Interviewer: What is the target, and where does the binder sit?

Designer: The target is glutaredoxin, a small redox protein. A 79-residue minibinder lays two helices across a site of helices and loops with both aromatic and charged side chains. All the complexes are computer models, so structures and binding outcomes alike are predicted rather than measured.

Interviewer: The target sequence is: MSTTIEKIQRQIAENPILLYMKGSPKLPSCGFSAQAVQALAACGERFAYVDILQNPDIRAELPKYANWPTFPQLWVDGELVGGCDIVIDNVSAVANCSS

The starting binder is: SLIVRAFYRFLKKLKRRIKRILERIARRIVRRVLGSKLSKKEFEKVEKDIVYGFWFYVDDILDIIFDKEVEKLKEKLAQ

Predicted structure:
Amino acid sequence: MSTTIEKIQRQIAENPILLYMKGSPKLPSCGFSAQAVQALAACGERFAYVDILQNPDIRAELPKYANWPTFPQLWVDGELVGGCDIVIDNVSAVANCSS
Amino acid sequence: SLIVRAFYRFLKKLKRRIKRILERIARRIVRRVLGSKLSKKEFEKVEKDIVYGFWFYVDDILDIIFDKEVEKLKEKLAQ
């Protein structure tokens, strides 16, 4: 098992809401990541993040591990909820994630 | 705005379709070039590495292109 996969597994296990994104919540690097951050912020949920542009090992391995080819990726309670598909539309989409 | 969010939803679906199509083409090319030259285990590893390396470039390029298209839409809506 690679050290990168162990890192991903630890991040997912230790953080109830974890967003893998391009950039940071203060400075998203693409529109898709910005939309995900805005949706989570509008819901009022606290979340951890990983900037995959600063973590190229995670960027290379996470799509293979998750069988999901795109970023951002939202992980809730150790499960991939989806990319920006689930969080793009509005506050109600993020609220559905909480239910 | 609702129009901008709807456009991002469309672009997200388009991005996935483009990546799937390019992935299929890339896998076919890799199989044609290397399929008879490597063991099954060697080929599977090399194919994954090449395809996912290709995704780095496509992923970033598509985000840049799509962000520019969203900015054009925002400019039209402001007129």

What happens with Tyr8Glu, in the binder's first helix?

Designer: It is expected to reduce affinity sharply. Tyr8 rests against the target's Gly31, Phe32 and Gln35, and with glutamate the binder has no reliable placement. A charged group is probably a poor substitute for a ring covering that patch.

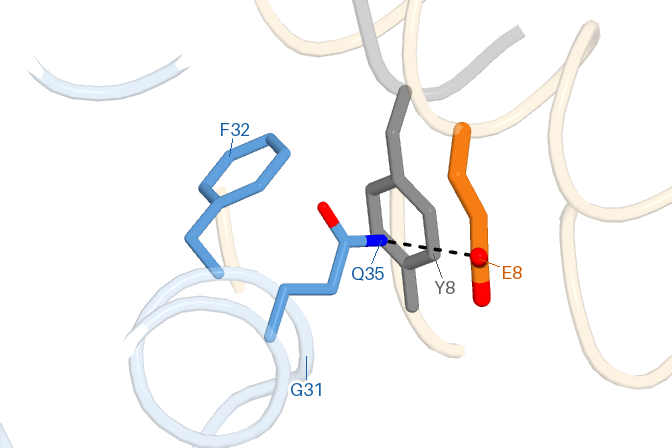
Tyr8Glu beside target Gly31, Phe32 and Gln35, with the old side chain gray, the new one orange and target residues blue. Here and below, any dashes link polar atoms that lie close in one sampled model; the text goes by what most predictions agree on, which may be fewer bonds.

Interviewer: And Asp60Tyr, in the second helix?

Designer: That is a far poorer predicted binder than the start. Asp60 forms salt bridges with the target's Lys22 and Arg59, which a bulky, neutral tyrosine cannot do. That may be why no convincing complex emerges.

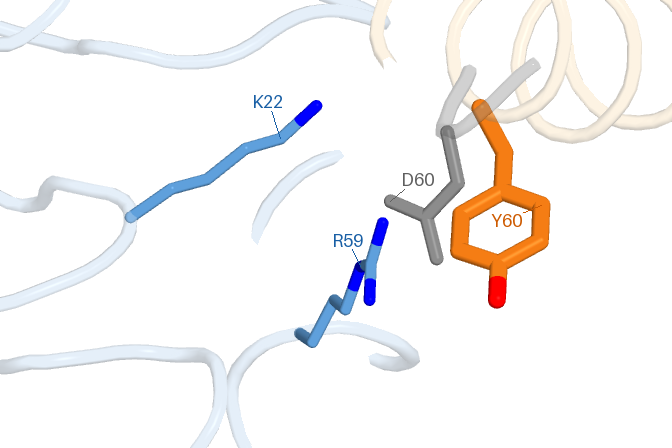
Asp60Tyr with target Lys22 and Arg59.

Interviewer: What about Arg9Leu/Asp67Lys?

Designer: Expected affinity falls steeply. Binder Arg9 pairs with target Asp89, while binder Asp67 hydrogen-bonds to the backbone of target Gly31. Removing one charge and reversing the other leaves the binding arrangement uncertain, and either change could be responsible.

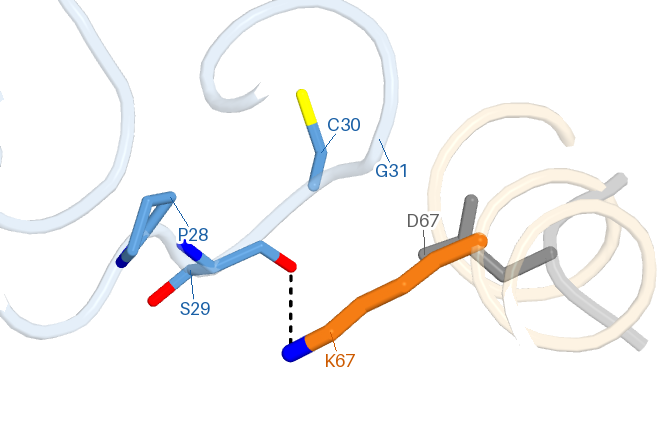
Asp67Lys near target Pro28, Ser29, Cys30 and Gly31.

Interviewer: How does Lys12Ala fare?

Designer: It is expected to enhance affinity greatly, and becomes the running best. Lys12, in the first helix, lies against target Phe32, Cys84 and Asp85 and hydrogen-bonds to the Asp85 backbone. Alanine gives up that bond but touches the same residues, while binder Arg9 gains packing against target Asp89, and binder Lys13 against target Asp85. My inference is that a small, helix-friendly side chain lets the helix settle more snugly.

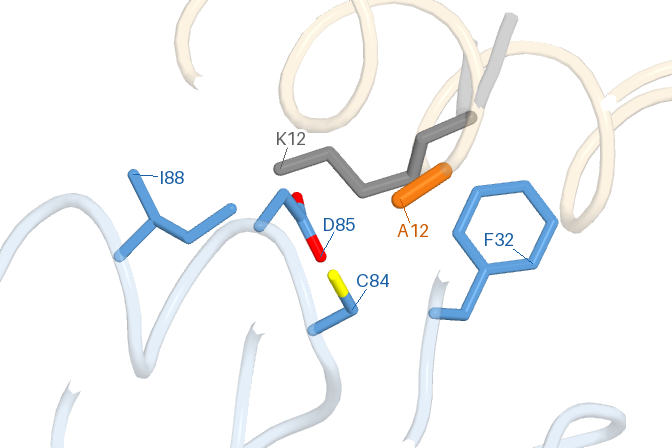
Lys12Ala among target Phe32, Cys84, Asp85 and Ile88.

Interviewer: With Ala12 carried forward, what does Arg5Trp/Asp60Gln do?

Designer: It makes a much poorer predicted binder. Trp5 keeps arginine's contact with target Ile88, reaches Val91 and hydrogen-bonds to Gln35. But Gln60 only grazes target Arg59, where aspartate bridged to both it and Lys22, and binder Arg9, Phe56 and Asp63 each lose some packing. The lost charge may outweigh the new contacts, though the changes aren't separated.

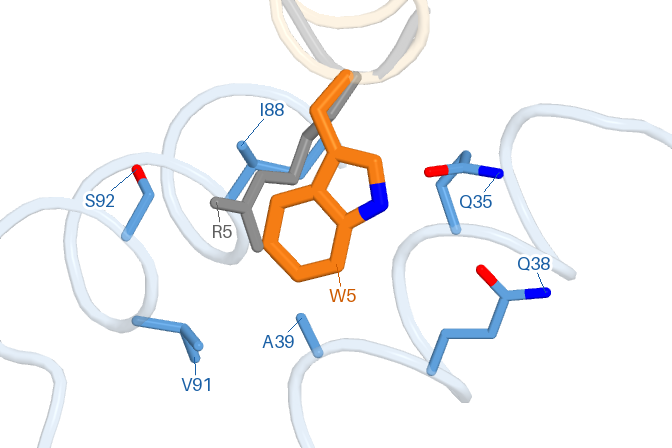
Arg5Trp near target Gln35, Ile88 and Val91.

Interviewer: What about Phe56Asp/Asp59Gln, both in the second helix?

Designer: Predicted affinity is about the same, so the running best stays. Phe56 lies against target Arg59 and Ala60, and binder Asp59 pairs with target Lys22 and Arg59. In the variant, Asp56 takes up a salt bridge to Arg59, while Gln59 hydrogen-bonds to the backbone of target Pro69 and Phe71. Binder Lys48 and Asp49 also gain polar contacts with target Lys64. Gains and losses plausibly cancel.

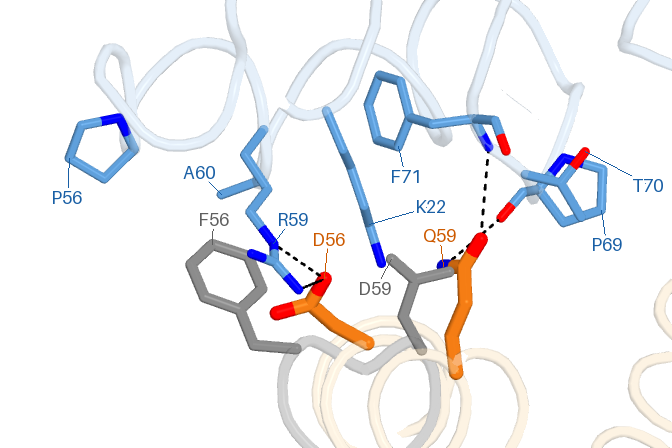
Phe56Asp/Asp59Gln with target Lys22, Arg59, Ala60, Pro69 and Phe71.

Interviewer: And Asp59Tyr by itself?

Designer: This change is expected to reduce affinity. The salt bridges to target Lys22 and Arg59 disappear, and tyrosine finds no lasting partner. This time, apparently, nothing makes up for the loss.

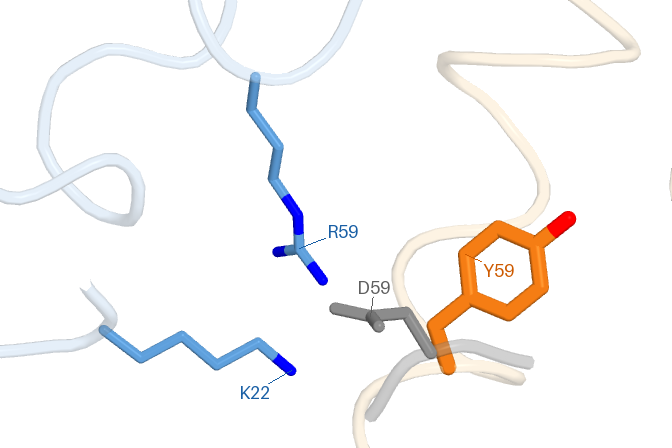
Asp59Tyr beside target Lys22 and Arg59.

Interviewer: Back in the first helix, what comes of Arg16Lys?

Designer: A poorer predicted binder. Arg16 lies along target Trp68, Pro69 and Thr70 and forms a salt bridge with Asp85. Lysine retains all of that except the Thr70 contact. Arginine's broad, flat tip may cover this loop more fully.

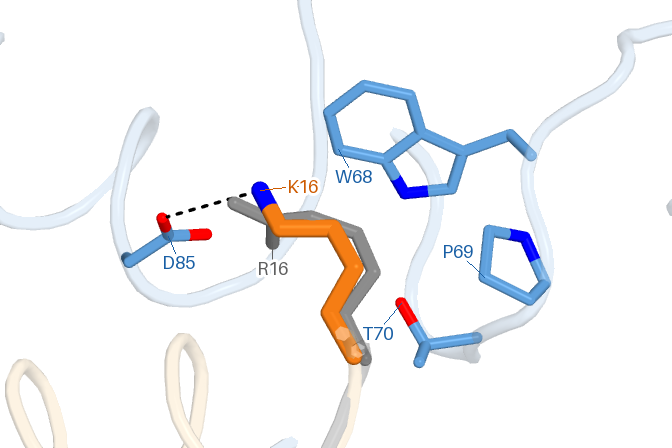
Arg16Lys with target Trp68, Pro69, Thr70 and Asp85.

Interviewer: How about Asp60Glu?

Designer: Predicted affinity drops. Glutamate holds the salt bridge to target Arg59 but loses the one to Lys22. Binder Phe56 and Asp63 shed some packing, although binder Arg20 gains a hydrogen bond to target Asn67. With the charge unchanged, the extra length probably misplaces the carboxylate.

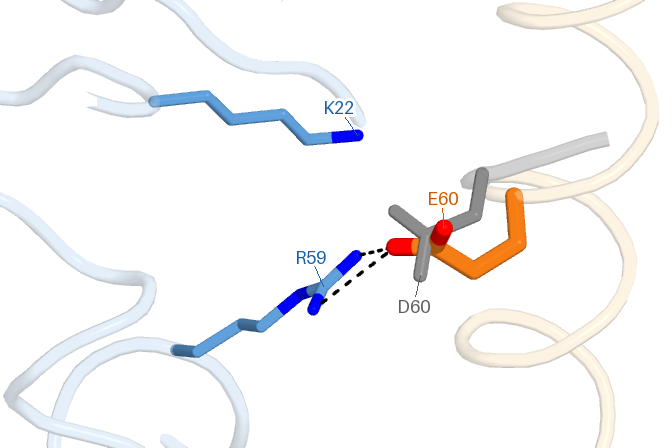
Asp60Glu near target Lys22 and Arg59.

Interviewer: What does Ala12Pro do?

Designer: It is expected to reduce affinity greatly. Proline still touches target Phe32, Cys84 and Asp85, but binder Arg9 loses packing against target Asp85 and Asp89, as does binder Lys13 against Asp85. New contacts with target Lys64 don't compensate. Proline lacks the backbone hydrogen that a helix needs, so it probably distorts this stretch despite being small.

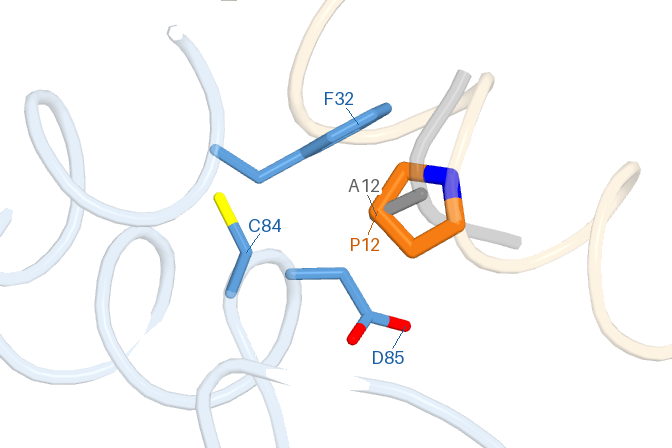
Ala12Pro beside target Phe32, Cys84 and Asp85.

Interviewer: And Phe56Asn?

Designer: Expected affinity is essentially unchanged, and the change isn't kept. Asparagine loses the ring's contact with target Ala60, but stays against target Arg59, retains the backbone hydrogen bond and adds another hydrogen bond to it. A polar contact seems able to stand in for some packing here.

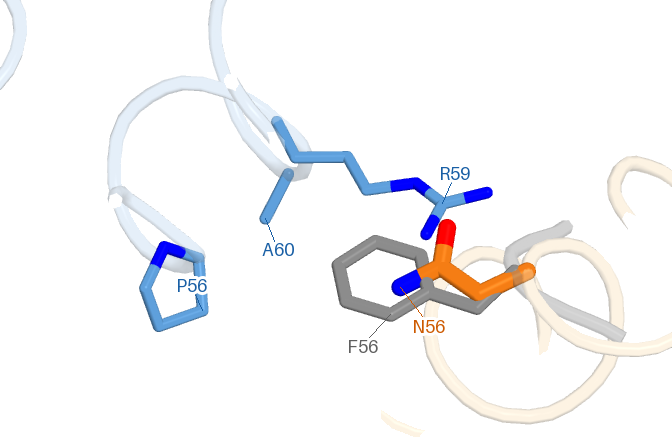
Phe56Asn with target Pro56, Arg59 and Ala60.

Interviewer: What is the outcome for Arg16Met/Asp60Trp?

Designer: A far poorer predicted binder, with no dependable position on the target. Neutral side chains cannot reproduce the salt bridges from binder Arg16 to target Asp85, or from binder Asp60 to target Lys22 and Arg59. Each helix presumably loses an anchor, but their shares are unknown.

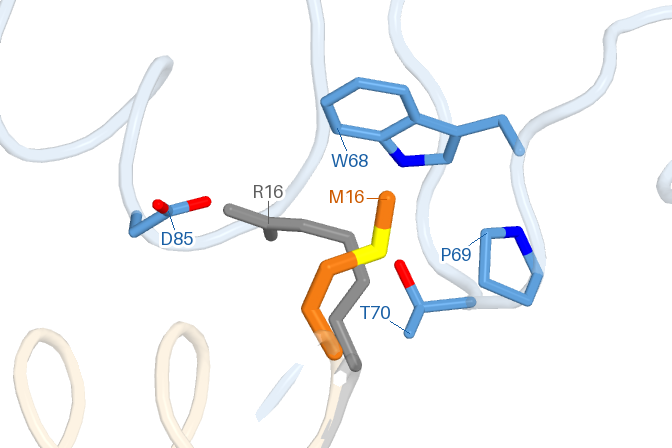
Arg16Met near target Trp68, Pro69, Thr70 and Asp85.

Interviewer: Farther along the second helix, what about Asp63Gln?

Designer: Expect a large reduction in affinity. Asp63 forms a salt bridge with target Lys22 and nestles against Cys30 and Phe32. Glutamine hydrogen-bonds to Lys22 and the target's Ser29 backbone instead, and leaves Phe32. Binder Asp60 also loses its bridge to Lys22, and binder Asp67 its bond to target Gly31, suggesting that Asp63 helps hold its neighbors in position.

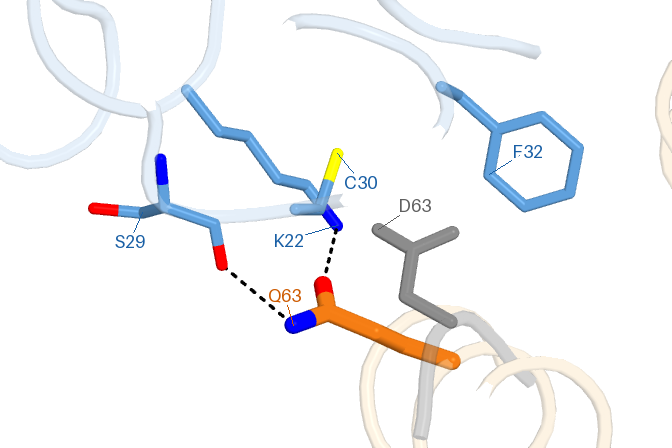
Asp63Gln among target Lys22, Ser29, Cys30 and Phe32.

Interviewer: How does Leu11Pro/Arg20Lys compare?

Designer: It is a poorer predicted binder than the running best. Pro11 touches target Phe32 as leucine did, but may strain the first helix. Arg20 hydrogen-bonds to the backbone of target Asn67 and leans on Pro69, whereas Lys20 makes no persistent contact. Either change could account for the decline.

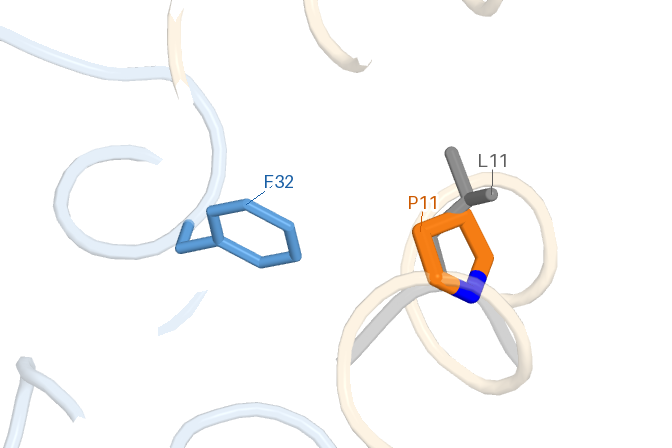
Leu11Pro beside target Phe32.

Interviewer: And Arg16Tyr/Arg20Leu?

Designer: Together they are expected to reduce affinity severely. Tyr16 merely brushes target Pro69, giving up arginine's contacts with Trp68, Thr70 and Asp85, and Leu20 lets go of target Asn67 and Pro69. The second helix picks up contacts, evidently not enough. This region seems to suit long, positive side chains.

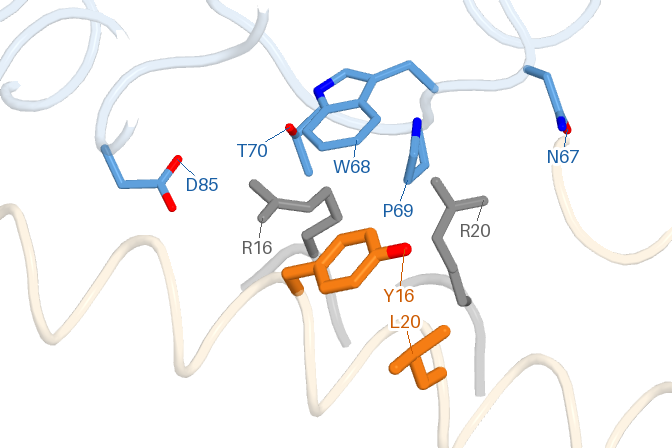
Arg16Tyr/Arg20Leu with target Asn67, Trp68, Pro69, Thr70 and Asp85.

Interviewer: What happens with Asp67Glu?

Designer: Modeled affinity goes down. Both side chains hydrogen-bond to the backbone of target Gly31. Elsewhere, binder Asp63 loses contact with target Cys30, and binder Arg20 gains a hydrogen bond to target Asn67. These contacts don't clearly explain the result.

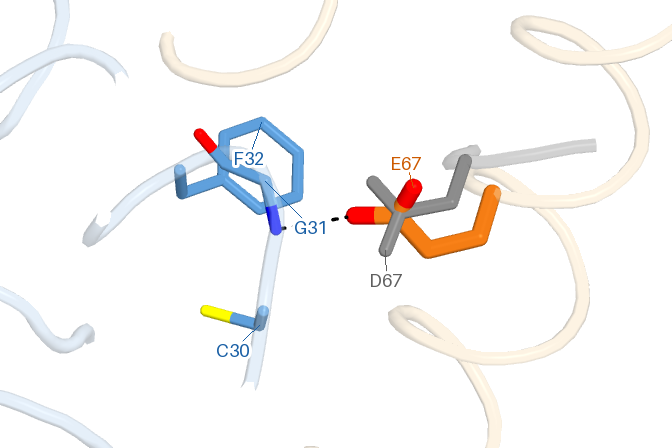
Asp67Glu near target Cys30, Gly31 and Phe32.

Interviewer: What about Tyr8Gly/Asp59Pro?

Designer: That variant is a much poorer predicted binder, and its complex cannot be modeled with confidence. Glycine removes the ring lying on target Gly31, Phe32 and Gln35, and proline removes a partner for target Lys22 and Arg59. Both also tend to destabilize helices, so several causes are possible.

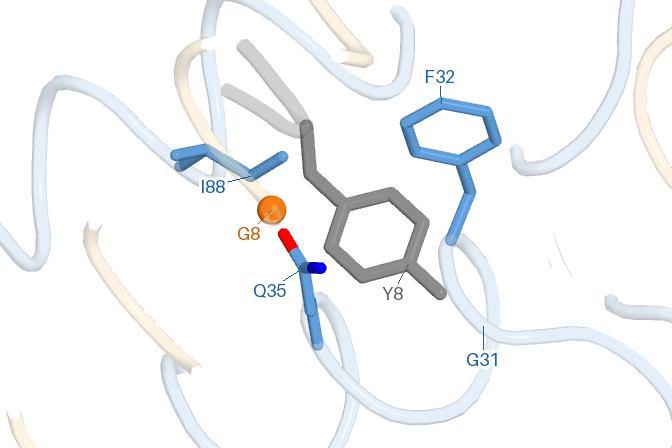
Tyr8Gly with target Gly31, Phe32, Gln35 and Ile88.

Interviewer: And Phe56Tyr/Tyr57Glu?

Designer: This pair is expected to enhance affinity, and becomes the running best. Tyr56 rests on target Arg59 and Ala60 as phenylalanine did, though without the backbone hydrogen bond. Binder position 57 has no stable target contact before or after. Binder Arg20 gains a hydrogen bond to target Asn67, but that also appears in poorer variants. The contacts leave the gain unexplained, and neither change can take sole credit.

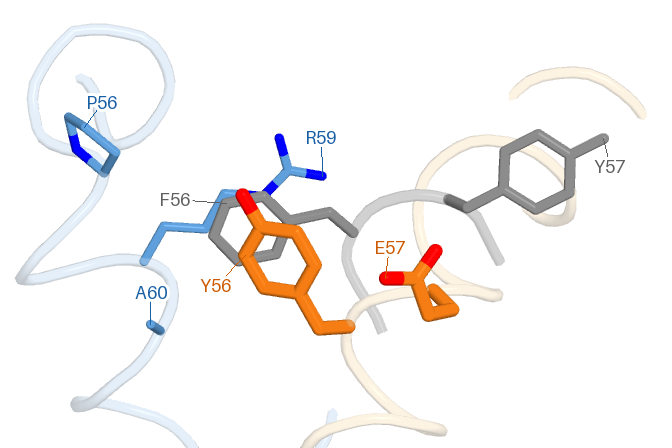
Phe56Tyr/Tyr57Glu near target Pro56, Arg59 and Ala60.

Interviewer: Which design is best overall?

Designer: The one carrying Lys12Ala/Phe56Tyr/Tyr57Glu, a far better predicted binder than the start, with a confidently modeled interface. Its sequence is: SLIVRAFYRFLAKLKRRIKRILERIARRIVRRVLGSKLSKKEFEKVEKDIVYGFWYEVDDILDIIFDKEVEKLKEKLAQ

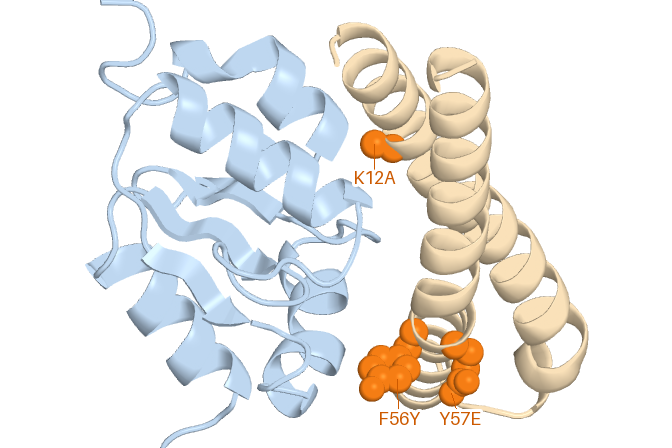
The whole final complex, with the target pale blue, the binder pale orange and side chains that differ from the start as orange spheres.

Interviewer: So what does this target want from a binder?

Designer: On the binder's first helix, the predictions favor an aromatic ring at position 8 against target Phe32, and a small, helix-compatible alanine at 12. They favor arginine at 16, spanning the target's Trp68 loop and Asp85. Binder Arg9 and Arg20 look useful too, though that evidence comes only from paired changes.

On the second helix, they favor aspartates at 59, 60 and 63, facing the target's positive Lys22 and Arg59, and another at 67 by the backbone of target Gly31. Binder position 56 accepts aromatic or polar side chains, and does best as tyrosine together with Glu57.

The predictions argue against prolines within the helices, a long lysine at 12, and removing interface charges without replacing their contacts. Even swaps that keep the charge, glutamate at 60 or 67 and lysine at 16, are expected to reduce affinity, so side-chain length and shape appear to matter alongside charge.